# Tuning a helical minibinder against a PIN-family toxin

An aspartate near the end of a helix, a turn away from a hydrophobic isoleucine, was the landmark of this site. The target was a putative PIN-family toxin from a toxin-antitoxin system of Gammaproteobacteria, and the binder was a 65-residue minibinder.

Target sequence: MRRGKKYGRNSRQKTQSSPYPPATNQENPMTTPQKRLVLDTNTLISAFVNETSASASFFRQVRRTHELLASTETIEELVKTIQKNKFNKNFEGREEKRKGLVIDYTDLVTVVIITQVSTDCRDSKDNKFLSLALSGAADFIISGDKDLTVLNPYHGVRILTMREYADEVGIIL

Starting binder: MSSSSSSSSRALRVLEFLMDIAEIYLDMAEDALVNEGDEEKYYAYMKQVRRLIRIIRRILGMKDQ

A model of the two together, with the target as the first chain:
């Protein structure tokens, strides 16, 4: 008997766009995010593989208070990296969590189309973060990679370690 | 123009990953409904499928779809 049929008549019919004129509708903002961040892959991996790490604490705070930027290239690198065998034990018994973390992150970020390409990083694999930051008008790149931090500041983008940024803005790790 | 070739290939790999996960969730939804009779679980899995489709469309540049 299939009674559970969705009798819900679509109660999520957003009843409407709003009965009130949006008096302060300029994207009001209560916009929680005020700064635009690029997080490098190692920061994300550290956050995802250990919920109690400083990186995880940082990520939980900035996902609520910042706009996180990504590109298809940085998402691809995250996808490939998190699936490496060396992380299998971190997700044993929780394989859906590994997939869910990547899906949640991809859903959370603003996906930027790359319109400005950088080749200035000594490690050419890290140029994707510079290109993303330029194309997305990022305020910061967060990375512990010296090949990136040595470029700070990069065309108006600041490149800081996670701890440097947390200290500057008062995020407790 | 090297970036355009590489970008297309990398976008395709991300899209393939997301599609593979969507297929897994579809299989799990079918199992929940058909083999377990669990409608709540079915709808939870289908919610993830719809979420994945929205993400895929956003990556494809279907910005106002």
């Amino acid at each position: 008997m299939r009674r559970g049929k969705k009798y819900g008549r679509n109660s999520r019919q957003k009843t409407q766009s709003s009965p009130y004129p949006p008096a302060t509708n300029q994207e009001n903002p209560m916009t929680t995010p005020q700064k635009r961040l690029v997080l490098d892959t190692n920061t994300l991996i550290s956050a995802f593989v250990n919920e109690t790490s400083a990186s995880a604490s940082f990520f939980r705070q900035v996902r609520r208070t910042h706009e996180l930027l990504a590109s298809t290239e940085t998402i691809e690198e995250l996808v490939k990296t998190i699936q490496k065998n060396k992380f299998n034990k971190n997700f044993e018994g929780r394989e859906e969590k590994r997939k869910g973390l990547v899906i949640d992150y991809t859903d959370l970020v603003t996906v930027v189309i790359i319109t400005q390409v950088s080749t200035d990083c000594r490690d050419s694999k890290d140029n994707k973060f510079l290109s993303l930051a330029l194309s997305g008008a990022a305020d910061f790149i967060i990375s512990g990679d010296k090949d990136l931090t040595v470029l700070n500041p990069y065309h108006g983008v600041r490149i800081l370690t996670m701890r440097e940024y947390a200290d500057e803005v008062g995020i407790i790790l | 123009m090297s970036s355009s070739s590489s970008s297309s290939s990398r976008a395709l790999r991300v899209l393939e990953f997301l599609m593979d996960i969507a297929e897994i969730y579809l299989d799990m939804a079918e199992d929940a409904l058909v083999n377990e009779g669990d409608e709540e679980k079915y709808y939870a899995y289908m919610k993830q499928v719809r979420r994945l489709i929205r993400i895929i469309r956003r990556i494809l540049g279907m910005k106002d779809q």

Nothing here was measured; all structures and effects on binding were predicted. Each mutant was compared with the parent sequence, meaning the best design up to that point.

## Helix 2 and the amino terminus

Arg54→Phe replaced a binder arginine in helix 2 that formed a salt bridge with that aspartate, target Asp107. Checked in silico, it looked like a downgrade. The mutant could not be placed reliably on the target, so its contacts offered no explanation. An aromatic ring may simply have been unwelcome beside an acidic side chain.

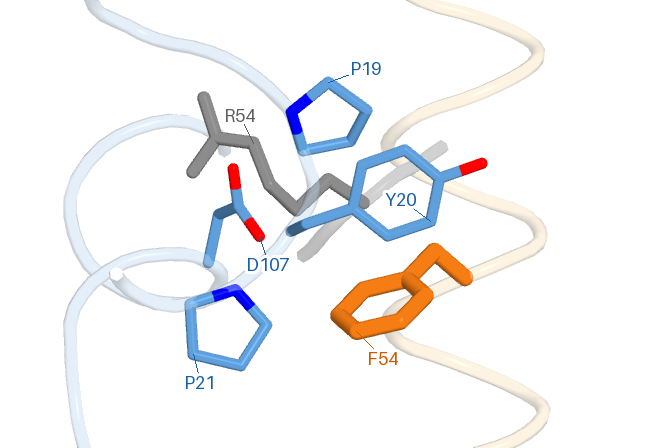
Arg54→Phe, with the old side chain in gray, the new one in orange, and target Pro19, Tyr20, Pro21 and Asp107 in blue. Here and below, any dashes link polar atoms that lie close in one sampled model; only those that persist from model to model count as bonds in the text.

Next door, Ile55→Tyr enlarged a binder residue that rested against target Asp107. Predicted affinity was lower than for the parent sequence. No trustworthy binding mode emerged, perhaps because the long, polar-tipped ring did not fit where a compact aliphatic group had sat.

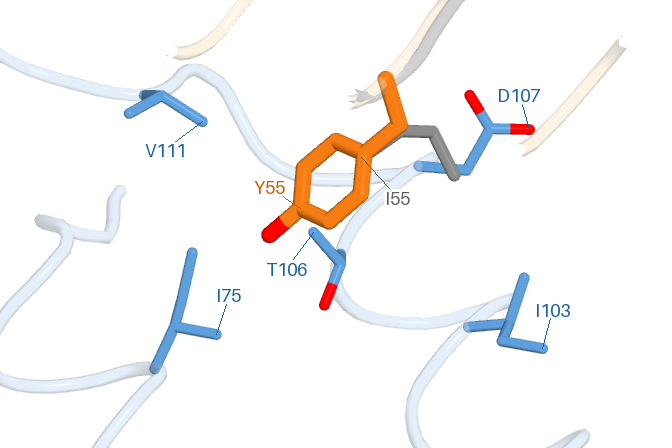
Ile55→Tyr laid onto the earlier pose, with target Ile75, Ile103, Thr106, Asp107 and Val111.

Ser3→Arg altered the binder's amino-terminal loop, where the serine only grazed target Val117. The computed affinity was essentially unaltered. The arginine found no lasting partner, as might be expected in a flexible, serine-rich tail.

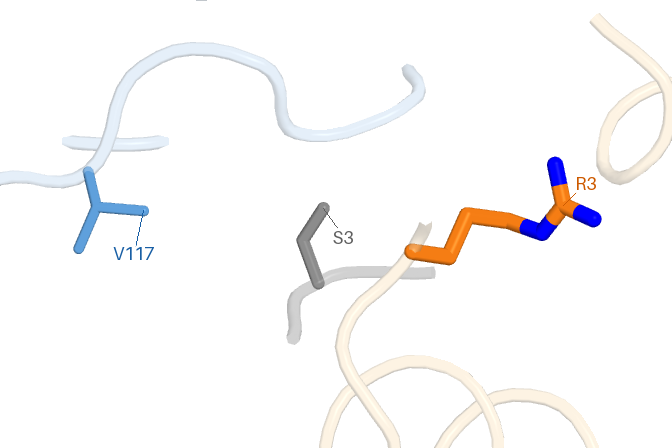
Ser3→Arg, shown with target Val117.

Back in helix 2, Leu52→Lys put a charge where the binder's leucine touched target Ile103. This mutant was predicted to bind less tightly than the parent sequence. Its position on the target was uncertain, and the likely problem was the cost of pulling an ammonium group out of water next to a hydrophobic side chain.

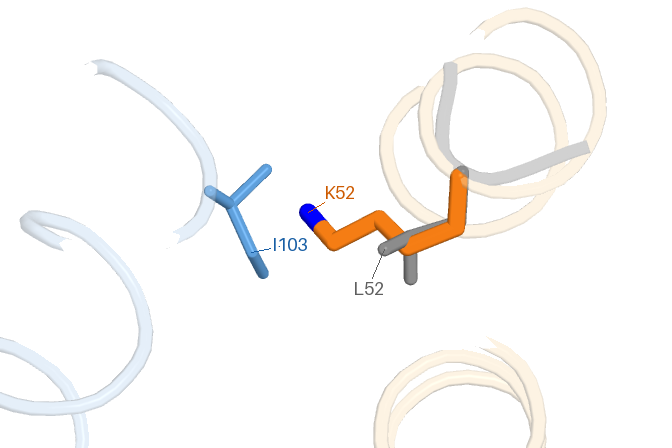
Leu52→Lys laid onto the earlier pose, beside target Ile103.

## The binder's outer surface

Lys47→Arg exchanged one positive residue for another at a helix 2 position with no persistent target contact. Engineered into the parent sequence, it preserved modelled binding. The arginine did not engage the target either.

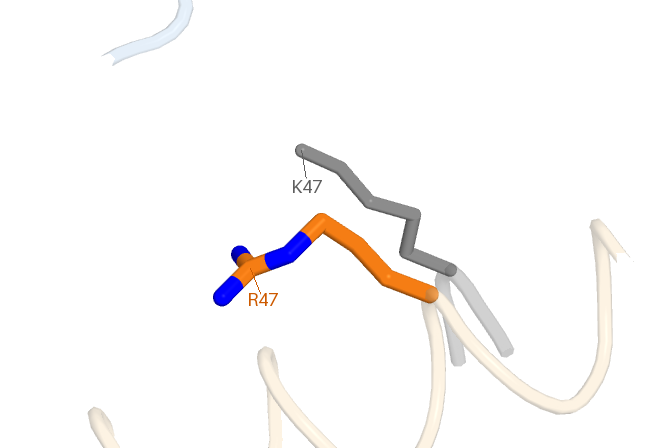
Lys47→Arg, with no target residue near enough to draw.

Leu33→Phe placed a ring at a helix 1 position that also lacked a regular partner. Under this mutation, the predicted interface became neither stronger nor weaker. The ring made no lasting contact, and a new touch elsewhere, between binder Arg13 and target Lys80, apparently counted for little.

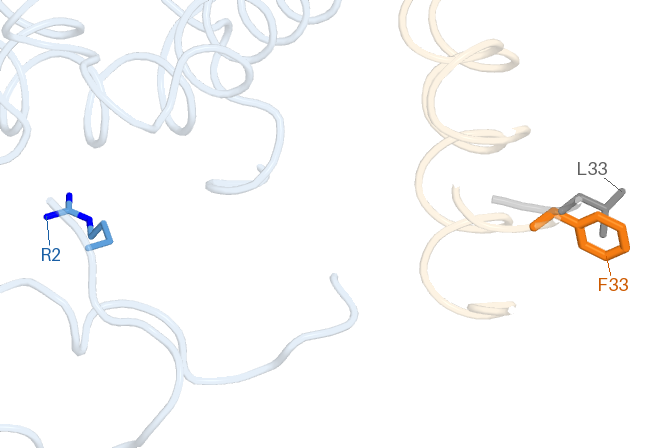
Leu33→Phe, shown with target Arg2.

## The nonpolar face of the two helices

Val14→Trp greatly enlarged a helix 1 residue that sat against target Ile75 and Glu76. In silico, it looked like a wash. The binder adopted a different pose, with the tryptophan on target Ile103, which suggested that one set of contacts had been traded for another of similar worth. The starting design remained the parent sequence.

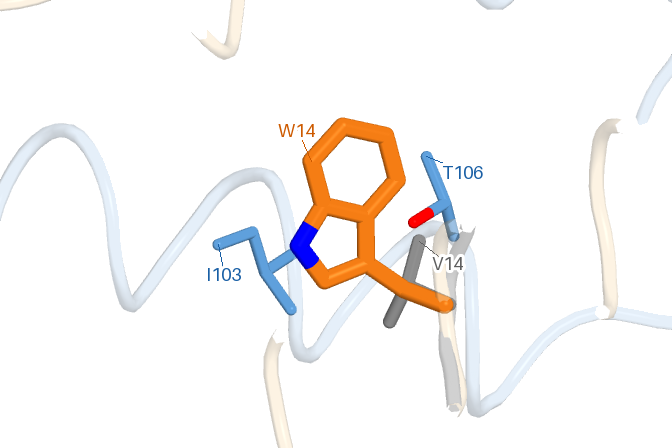
Val14→Trp with the old binder laid onto the new pose, near target Ile103 and Thr106.

One turn along, Leu18→Phe replaced a binder leucine that had no consistent contact with the target. Predicted affinity was higher, and this mutant became the parent sequence. The ring nestled among target Ile75, Val102, Ile103 and Thr106, probably filling a largely hydrophobic patch that leucine could not cover. Binder Arg58 also gained a hydrogen bond to the backbone of target Val109, while binder Ala11 and Arg51 stopped packing against target Thr72 and Asp104, respectively.

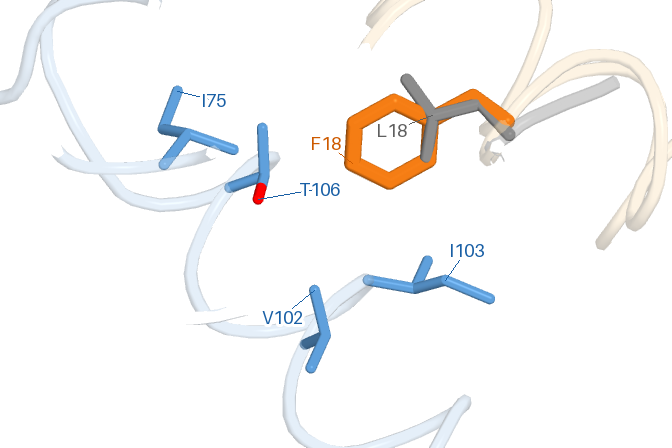
Leu18→Phe among target Ile75, Val102, Ile103 and Thr106.

Ile21→Tyr/Leu52→Gln changed both binder helices at once. Ile21 had leaned on target Lys99 and Ile103, and Leu52 on the same Ile103. The computed affinity was severely compromised, and no dependable pose was found. Adding polar groups around a hydrophobic target residue was a plausible cause, consistent with the earlier lysine at binder position 52, but neither mutation was tested alone.

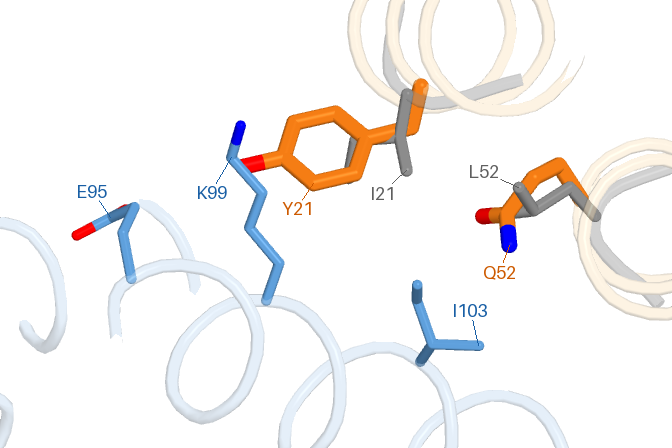
Ile21→Tyr/Leu52→Gln laid onto the earlier pose, with target Glu95, Lys99 and Ile103.

Ile55→His revisited a helix 2 isoleucine that by now touched target Ile103, Thr106 and Asp107. This mutant was predicted to bind far less tightly than the parent sequence. It had no well-defined placement. Taken with the tyrosine result, that suggested a flat, polar ring was a poor substitute for a branched hydrocarbon here.

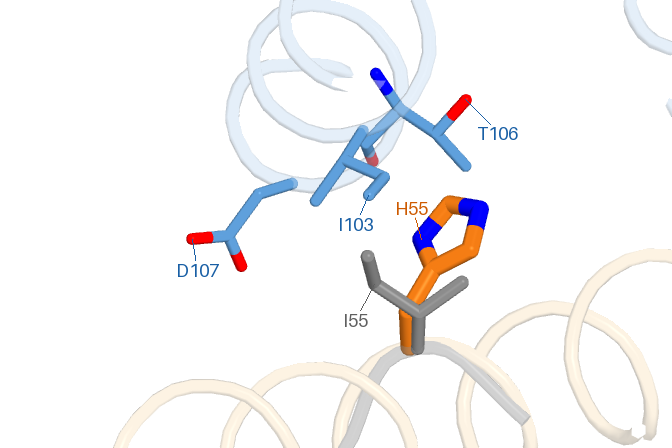
Ile55→His laid onto the earlier pose, with target Ile103, Thr106 and Asp107.

## The polar rim and its surroundings

Tyr43→Arg added a positive charge at a helix 2 position that made no sustained target contact. Modelled binding was preserved, and the mutation was not kept. The arginine stayed unpaired, and although binder Arg51 regained its packing against target Asp104, this brought no evident benefit.

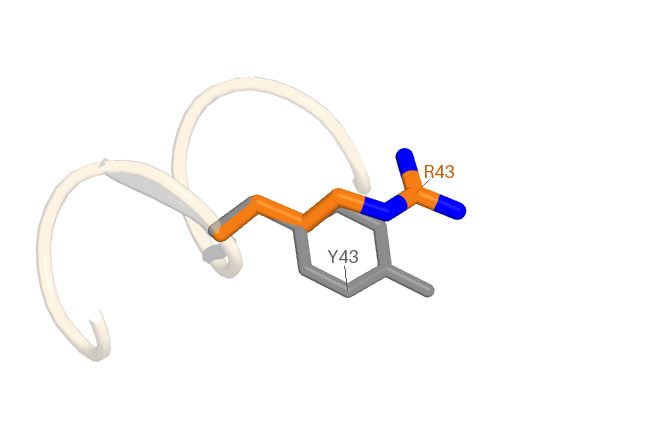
Tyr43→Arg with the old binder laid onto the new pose and no target residue close enough to show.

Arg13→Asn removed a helix 1 arginine that both lay against target Glu76 and formed a salt bridge with it. The predicted interface came out about as strong as before. The asparagine lost touch with the target and the pose shifted. The ion pair was probably worth little, as is common where water competes for both charges.

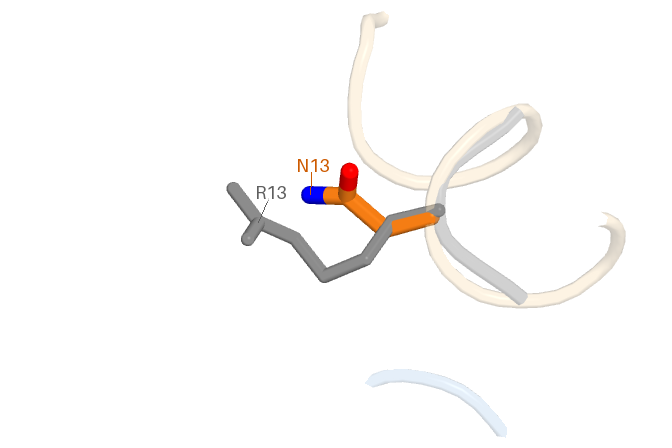
Arg13→Asn with the old binder laid onto the new pose and no target residue within drawing range.

Arg10→Gln neutralized another helix 1 arginine, which touched target Glu73 and Glu76 and paired its charge with the latter. Computationally, it looked like an even trade. The glutamine kept only the packing against Glu76, so this salt bridge also seemed dispensable. Both arginines stayed in the parent sequence.

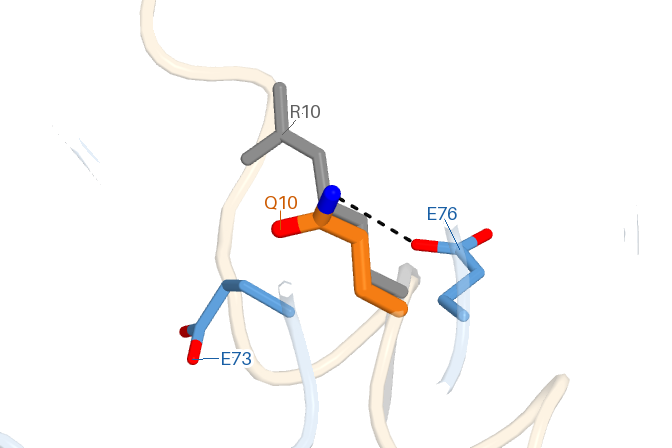
Arg10→Gln beside target Glu73 and Glu76.

Arg58→Lys changed a helix 2 residue that hydrogen-bonded to the backbone of target Thr106, Asp107 and Val109, and also packed against Asp107 and formed a salt bridge with it. Predicted affinity was higher, and the mutation was carried forward alongside Phe18. The lysine kept those backbone bonds, gave up the other Asp107 contacts and settled against target Val111. Helix ends expose carbonyl oxygens, and a compact ammonium group may have suited this cluster better than a broad guanidinium.

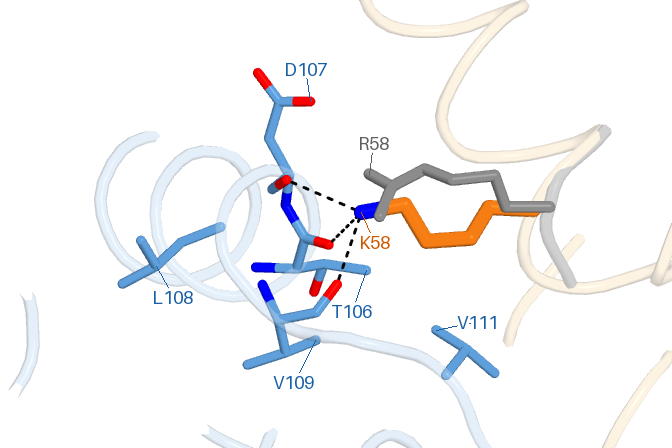
Arg58→Lys with target Thr106, Asp107, Leu108, Val109 and Val111.

Tyr43→Arg was then tried on the new parent sequence, where the binder's tyrosine still had no stable partner. The computed affinity was essentially unchanged, and the tyrosine stayed. The arginine again did not engage the target, while binder Phe17 lost a contact with target Lys99 at no apparent cost.

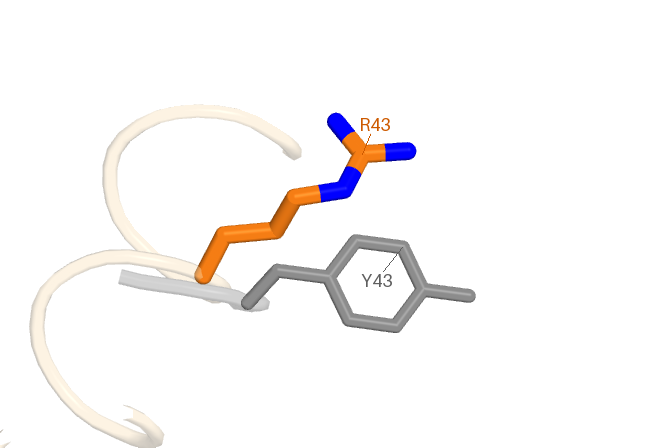
Tyr43→Arg, with no target residue near enough to appear.

Arg10→Ile/Ile24→Glu altered two well-separated positions on helix 1. Binder Arg10 by then only rested against target Glu76, and Ile24 just brushed target Lys99. The double mutant was predicted to bind more tightly and became the parent sequence.

Ile10 lay across target Thr72, Glu73 and Glu76, and Glu24 formed a salt bridge with target Lys99. Broader packing, the new charge pair or both could have been responsible, since neither mutation was isolated. The gain came even though binder Arg13 now sat near the like charge of target Lys80, and binder Phe17 lost its contact with Lys99.

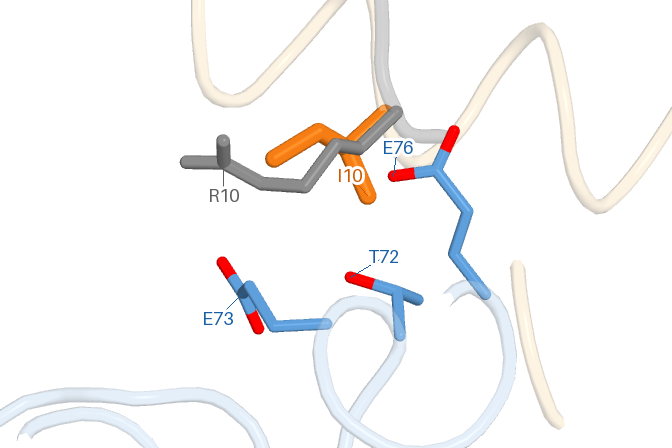
Arg10→Ile with target Thr72, Glu73 and Glu76.

Arg54→Gln put a neutral, polar side chain in place of the helix 2 arginine paired with target Asp107. Built into the parent sequence, it left predicted binding about the same and was not kept. The glutamine made no lasting contact, so the salt bridge appeared expendable. That suggested the earlier phenylalanine had suffered from the ring it introduced more than from the charge it removed, although the parent sequences differed.

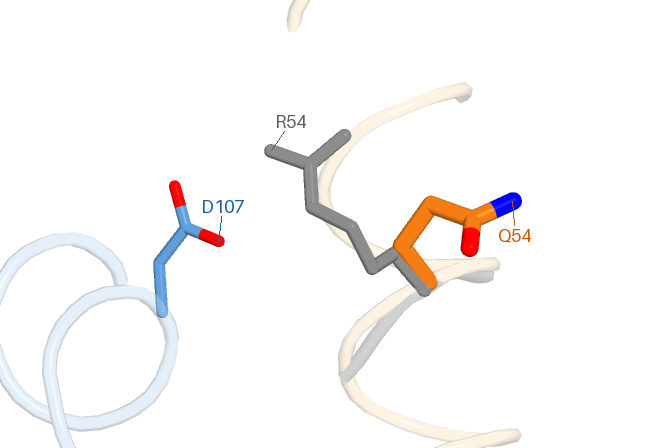
Arg54→Gln, shown with target Asp107.

## The interface as a whole

The best design carried Arg10→Ile/Leu18→Phe/Ile24→Glu/Arg58→Lys. It was predicted to be a far better binder than the starting design, and its interface was modelled with confidence.

Final binder: MSSSSSSSSIALRVLEFFMDIAEEYLDMAEDALVNEGDEEKYYAYMKQVRRLIRIIRKILGMKDQ

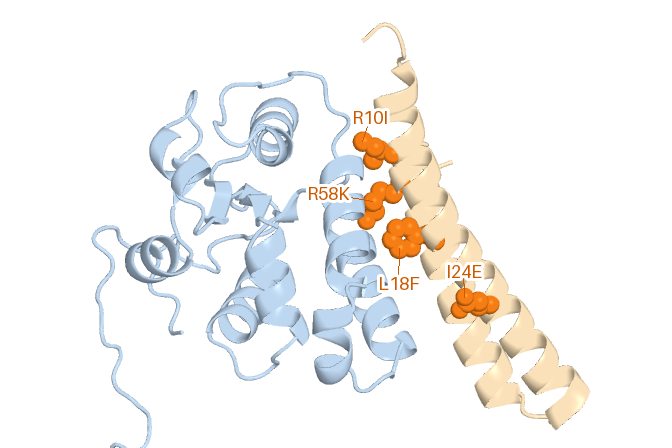
The final complex, with the target in pale blue, the binder in pale orange and the side chains that differ from the start as orange spheres.

The predictions favored a hydrophobic center built around target Ile103. That meant phenylalanine at binder position 18, reaching target Ile75, Val102 and Thr106 as well, with aliphatic side chains at positions 21, 52 and 55. Binder Phe17, which was never varied, covered target Val79 and Val102. Around this center, they favored lysine at position 58 against the target backbone and, as a pair, isoleucine at position 10 and glutamate at position 24, the latter facing target Lys99.

The binder's salt bridges from positions 10, 13 and 54 could each be given up at little predicted cost, while those from Arg51 to target Asp104 and Asp107 went untested. Mutations at binder positions 3, 33, 43 and 47 gained nothing, and neither did extra bulk at 14. The changes to avoid, by these predictions, were polar rings at 55, lysine at 52, phenylalanine at 54, and tyrosine at 21 combined with glutamine at 52.